Biochemist: The target is the RNA-binding protein KhpA, with this sequence: MSALKDIVELTAKELVDNKDKVRVTEIEGEKTVVIELRVDPAELGKVIGKQGRIARALRTILTAIGRKIGKRVVLEILE

The starting design is an 86-residue minibinder: SEEEALEAAKLRRAKEFEAKFDKVVTTPEDMAEMVAFLTEFAKSSRSGMLALKRVFRRFKADEDVREFFEAIGGDVDAVQRLVDAN

Predicted complex (target, then binder):
């Protein structure tokens, strides 16, 4: 789903300094969409946020979008 | 002038955020979730703050969105204070 991938990519690029290391992969199944986000490992904390607040907020909005398309969305922040 | 170019780029990205969300946000509940997300995002991103300001103006005019935002634990006055400070 391009909207799911676009939102994750745009968000990550706003949070990190090394935007060239941002990679987002969408793996779409019949009932589930997995979004994998990779950033410069030194900047993982920036996309997770204090006490995980950014990552949690991002997962919440992706879940809301997933409900509209009838799919469960899983966000994995890797490396 | 570099400062102006950087601010213009941030505004462009904020509009891009709004446009992406407009394609998928169709109910008051969705709008409330978007405001909640942007509120956290705005704390770490100037583009996020600009996006929040644009969306929050629309949000305040819609009682259904305000009701859902409060139902999910949102604090409208806290968002207003955040926007006013920036």
């Amino acid at each position: 789903m391009s909207a799911l991938k676009d939102i994750v990519e745009l968000t990550a690029k706003e949070l990190v300094d090394n935007k060239d290391k941002v990679r987002v992969t969408e793996i779409e199944g019949e009932k589930t969409v997995v979004i994998e986000l990779r950033v410069d490992p030194a900047e993982l904390g920036k996309v997770i946020g204090k006490q995980g607040r950014i990552a949690r907020a991002l997962r919440t909005i992706l879940t809301a979008i997933g409900r509209k398309i009838g799919k469960r969305v899983v966000l994995e922040i890797l490396e | 002038s570099e400062e102006e170019a950087l601010e213009a780029a941030k505004l462009r990205r904020a509009k891009e955020f709004e446009a992406k969300f407009d394609k998928v946000v169709t109910t008051p509940e969705d709008m409330a979730e978007m405001v909640a997300f942007l509120t956290e995002f705005a704390k770490s991103s100037r583009s996020g703050m600009l996006a929040l300001k644009r969306v929050f103006r629309r949000f305040k005019a819609d009682e259904d969105v305000r009701e859902f935002f409060e139902a999910i634990g949102g604090d409208v006055d806290a968002v207003q204070r955040l926007v006013d400070a920036n």

How does it sit on the target?

Structural biologist: Every structure and outcome here is computed, and none is measured. The binder lays its first two helices against a helical face of KhpA. Binder F17, F21, V24, F37 and F41 cover a largely nonpolar patch that includes target I7, L10, T11, L15, L58, I61 and I65. Around it, binder R13, K20 and D30 form salt bridges with target E14, D6 and K68, respectively.

Biochemist: Binder V24, in helix 1, rests against target I65, and its backbone hydrogen-bonds to target K68. What does V24K do?

Structural biologist: It is predicted to destabilize the complex greatly, so valine stays. The variant cannot be placed reliably on the target, which leaves its contacts unknown. A long, charged side chain is probably a poor partner for the hydrocarbon surface of I65.

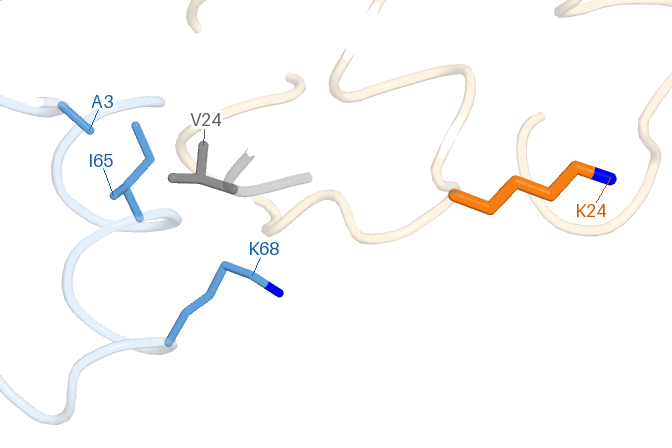
V24K laid onto the earlier design's pose, with the old side chain gray, the new one orange, and target A3, I65 and K68 blue. Dashes in these pictures mark polar contacts in a single prediction; the description keeps to bonds found in a majority of the models.

Biochemist: In helix 2, binder F37 touches target T11, A57, L58 and I61. How does F37V fare?

Structural biologist: Predicted binding is far weaker, and no trustworthy arrangement of the complex emerges. Valine is still nonpolar, but it likely lacks the reach to span those residues as the ring does.

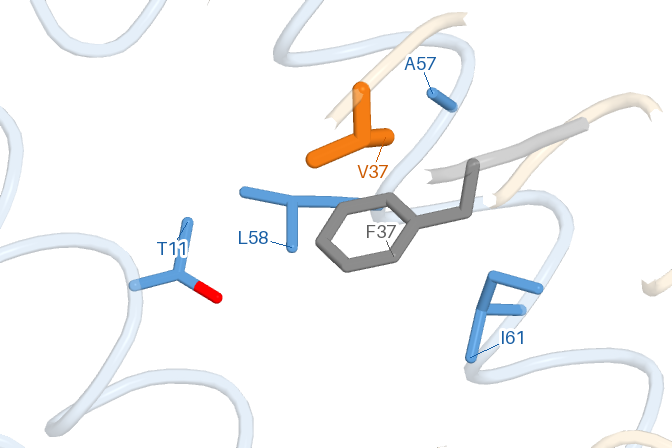
F37V, shown with target T11, A57, L58 and I61.

Biochemist: Binder D30, also in helix 2, lies against target K68 and forms a salt bridge with it. What about D30E?

Structural biologist: The predicted effect is positive, and this variant becomes the best design so far. Glutamate makes the same kinds of contact with K68, so the contacts alone don't explain the gain. Its extra methylene may let the charges meet with less strain.

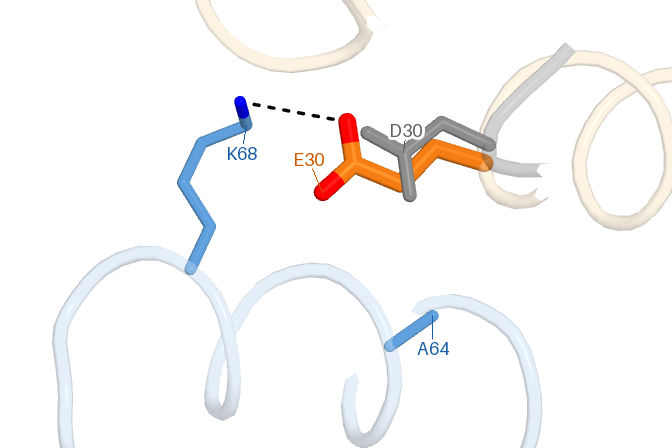
D30E beside target A64 and K68.

Biochemist: In helix 3, binder S47 touches target E14 and hydrogen-bonds to it. What happens with S47R?

Structural biologist: The calculation strongly disfavors it and finds no dependable binding mode. Arginine could in principle pair with a glutamate, but binder R13 already does so with target E14. Another large cation may crowd a spot that serine fits.

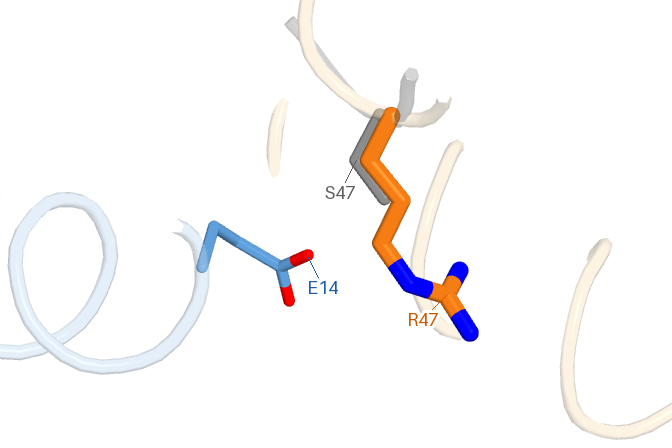
S47R next to target E14.

Biochemist: And S47V, replacing that same serine beside target E14?

Structural biologist: That is expected to enhance affinity, and it is carried forward. Valine still touches E14, without the hydrogen bond, while binder E16 and F17 lose contact with target L10 and E14, respectively. I would infer that a compact nonpolar group against the glutamate's carbon stem is worth more here than a hydroxyl.

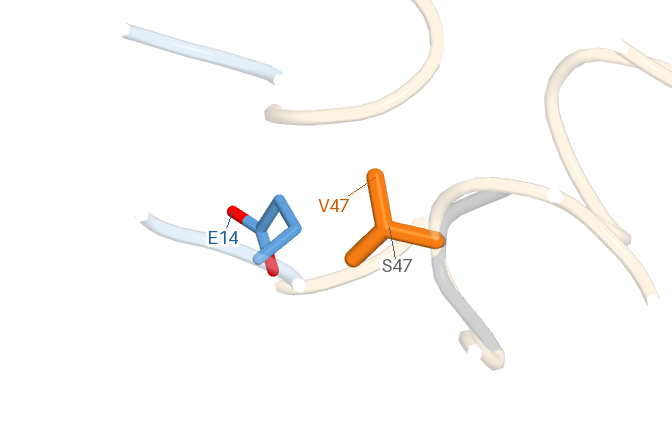
S47V next to target E14.

Biochemist: Binder E33, in helix 2, only grazes target T60, I61 and A64. What is the prediction for E33L?

Structural biologist: It is predicted to stabilize the complex, so L33 joins E30 and V47 in the best design so far. Leucine settles onto target T60 and I61, plausibly because it suits this mostly nonpolar surface better than a carboxylate does. Elsewhere, binder E16 regains target L10, and the V24 backbone gains a hydrogen bond to target K68, as in the starting design. Binder V24, F37 and E40 lose contact with target A3, I61 and A57, respectively, so the effect may not be purely local.

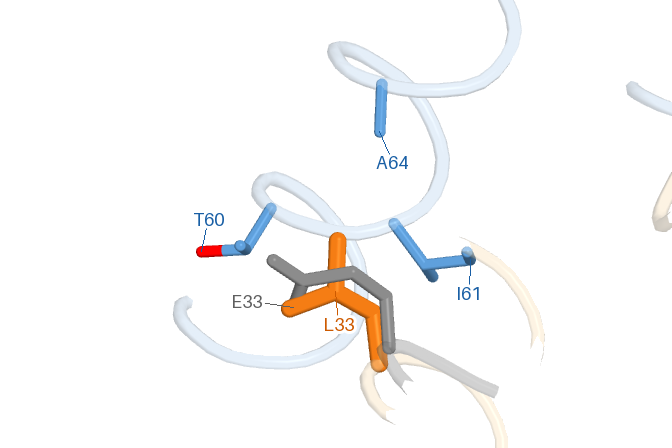
E33L among target T60, I61 and A64.

Biochemist: Binder E30 leans on target K68 and pairs with its charge. What does E30D do in this background?

Structural biologist: Predicted binding is weaker, so glutamate stays. Aspartate retains the salt bridge but no longer lies against the lysine, and the backbone hydrogen bond from binder V24 to K68 disappears. Both comparisons of these acids suggest that the longer one fits better.

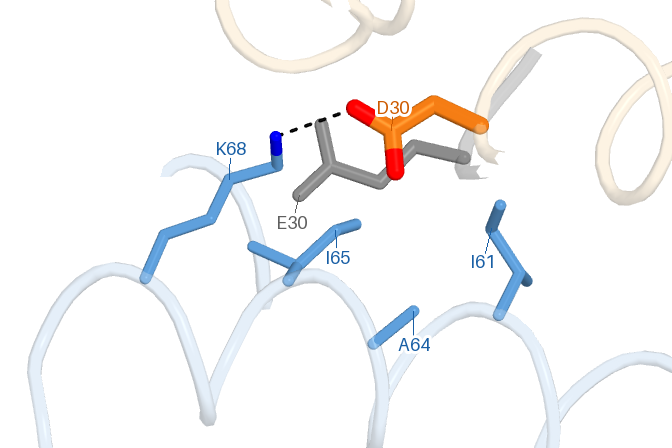
E30D with target I61, A64, I65 and K68.

Biochemist: What if that glutamate, the partner of target K68, is changed by E30K?

Structural biologist: The predicted effect is strongly negative. The new lysine touches target A64 instead, and both the salt bridge and binder V24's backbone hydrogen bond to K68 are gone. Replacing an attraction with a likely repulsion would explain why this costs more than shortening the acid.

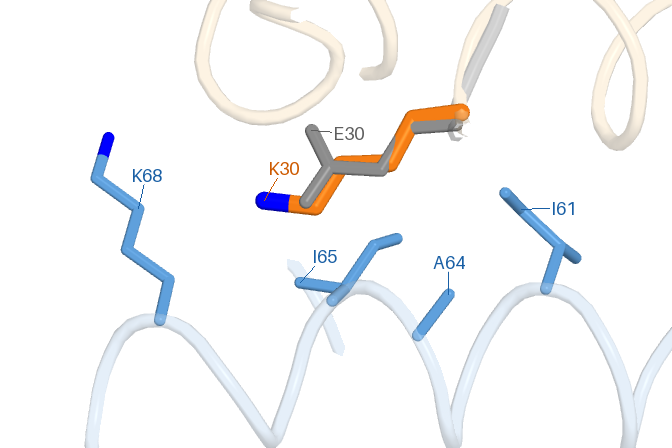
E30K with target I61, A64, I65 and K68.

Biochemist: Back in helix 1, binder F21 now sits against target I7. How does F21E compare?

Structural biologist: It is expected to reduce affinity sharply. The binder's position becomes too uncertain to read contacts from. Presumably the substitution removes hydrophobic cover from I7 and brings a charge to a surface that cannot compensate for it.

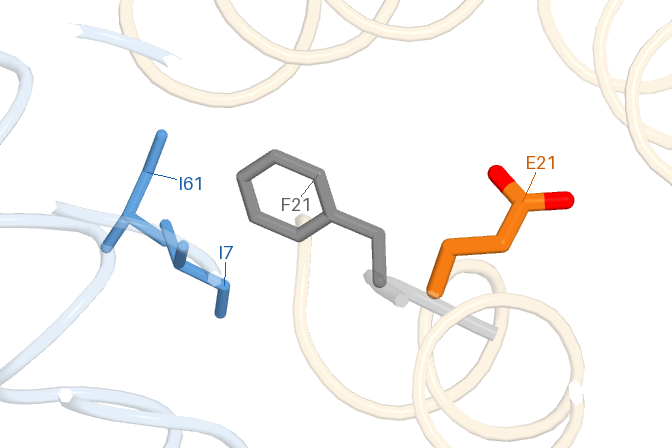
F21E near target I7 and I61.

Biochemist: Binder E16, in the same helix, touches target L10. What comes of E16F?

Structural biologist: Predicted binding is essentially unchanged, and E16 is kept. Phenylalanine touches L10 as well. Perhaps glutamate's methylenes already supply what little contact this position offers, leaving the ring nothing to add.

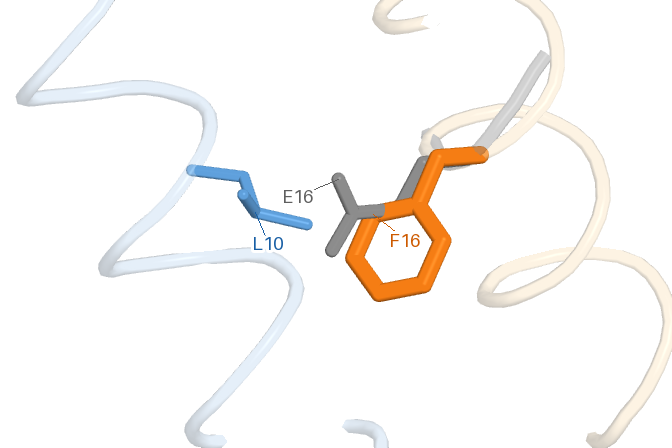
E16F beside target L10.

Biochemist: Binder V47 rests on target E14. What about V47A?

Structural biologist: The calculation disfavors it, so valine remains. Alanine still reaches E14, and binder F17 regains contact with that residue too, but a lone methyl probably fills the space less well. Taken with serine and arginine, this suggests a preference for a nonpolar side chain of moderate size.

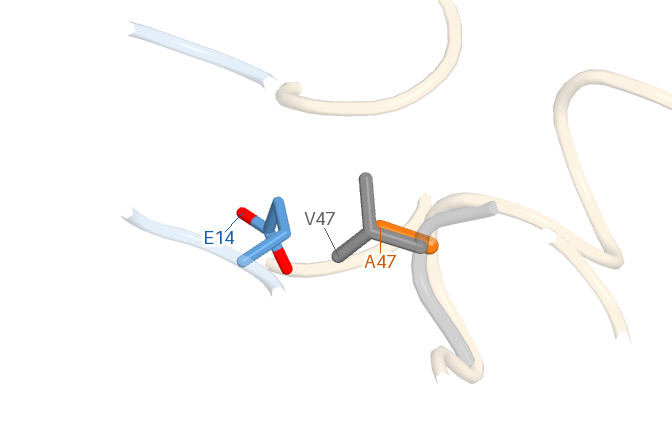
V47A next to target E14.

Biochemist: In the best design so far, binder F37 contacts target T11, A57 and L58. What does F37T give?

Structural biologist: A negative predicted effect. Threonine touches A57 and hydrogen-bonds to its backbone, but it loses T11 and L58. The new bond apparently cannot repay the loss of the ring's broad coverage.

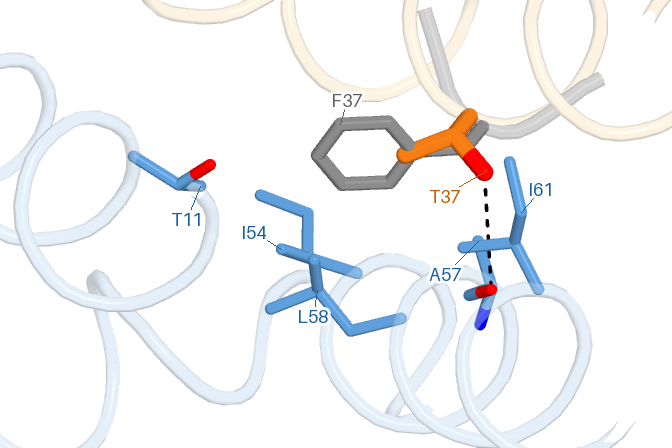
F37T with target T11, I54, A57, L58 and I61.

Biochemist: And F37V in this background, starting from that same ring on target T11, A57 and L58?

Structural biologist: Once again it is predicted to destabilize the complex greatly, and F37 stays. This time the contacts can be read: valine touches target A57 and I61 but misses T11 and L58. Binder K20 also stops resting against target D6, and binder F41 leaves target T11. Valine and threonine both seem too short, and threonine's hydrogen bond may be why its penalty is smaller.

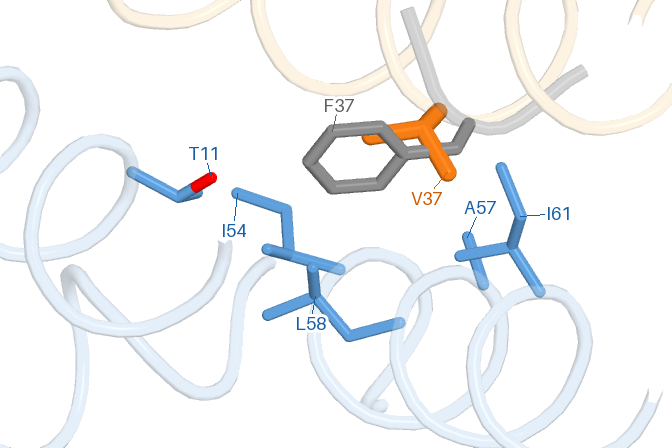
F37V with target T11, I54, A57, L58 and I61.

Biochemist: Binder F17, in helix 1, lies over target L10 and T11. How does F17L fare?

Structural biologist: Predicted binding is stronger, making this the best design so far. Leucine keeps L10 and trades T11 for target I7, which binder K20 now touches too. A branched, more flexible side chain may nest between I7 and L10 better than a flat ring can.

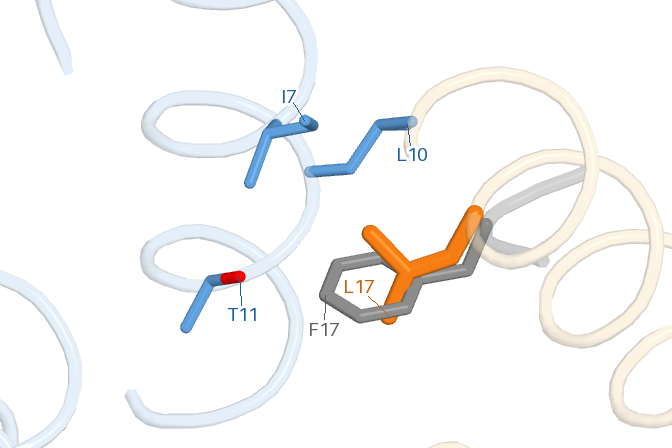
F17L among target I7, L10 and T11.

Biochemist: In the loop between helices 1 and 2, binder T26 hydrogen-bonds to target K68. What does T26D change?

Structural biologist: The predicted effect is about neutral, so threonine is retained. Aspartate forms a salt bridge with K68, while binder F21 and V25 pick up target I61 and I65, respectively. Those additions don't explain the flat result. Possibly another acid adds little when K68 already pairs with binder E30.

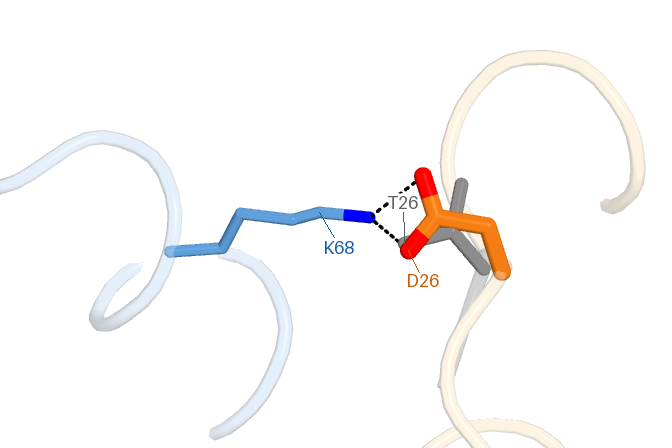
T26D beside target K68.

Biochemist: Binder F21 still contacts target I7. What happens with F21A?

Structural biologist: It is heavily disfavored by the calculation, with no convincing placement of the binder. Alanine introduces no charge, so this variant and F21E together suggest that losing the large nonpolar side chain is damaging in itself.

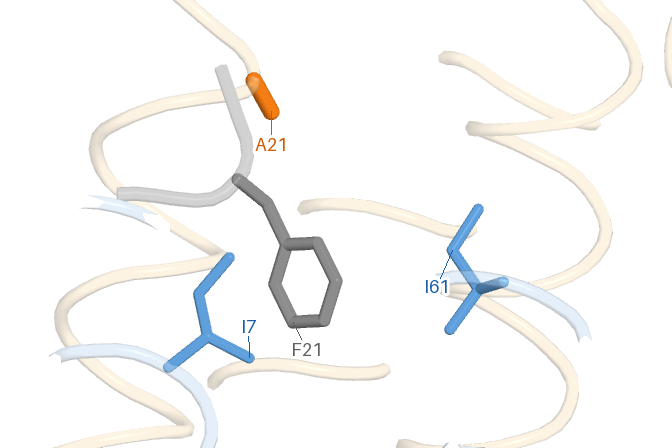
F21A laid onto the earlier design's pose, with target I7 and I61.

Biochemist: Which design ranks best overall?

Structural biologist: The one carrying F17L, D30E, E33L and S47V. Its predicted binding is far stronger than the starting design's, and its interface is modelled with confidence. Its sequence is: SEEEALEAAKLRRAKELEAKFDKVVTTPEEMALMVAFLTEFAKSSRVGMLALKRVFRRFKADEDVREFFEAIGGDVDAVQRLVDAN

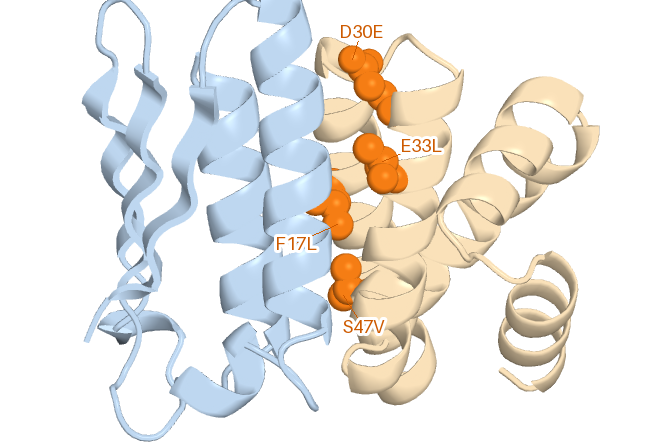
The whole final complex, with the target pale blue, the binder pale orange, and side chains that differ from the start as orange spheres.

Biochemist: So what does this target want from a binder?

Structural biologist: The predictions favor a nonpolar center with side chains sized to each site. On the binder, that means phenylalanine at 21 against target I7, phenylalanine at 37 across target T11, A57 and L58, and valine at 24 by target L4 and I65. Leucine is favored at 17, on target I7 and L10, and at 33, on target T60 and I61. Binder F41 covers target T11, E14 and L15, although no variant tests it.

At the edges, they favor glutamate at binder position 30 to pair with target K68, and a compact valine at 47 against target E14. Phenylalanine at 16 and aspartate at 26 bring no clear predicted benefit. The things to avoid, by these calculations, are a charge at 21 or 24, a small side chain in place of the ring at 21 or 37, a positive residue at 30, and a bulky cation at 47.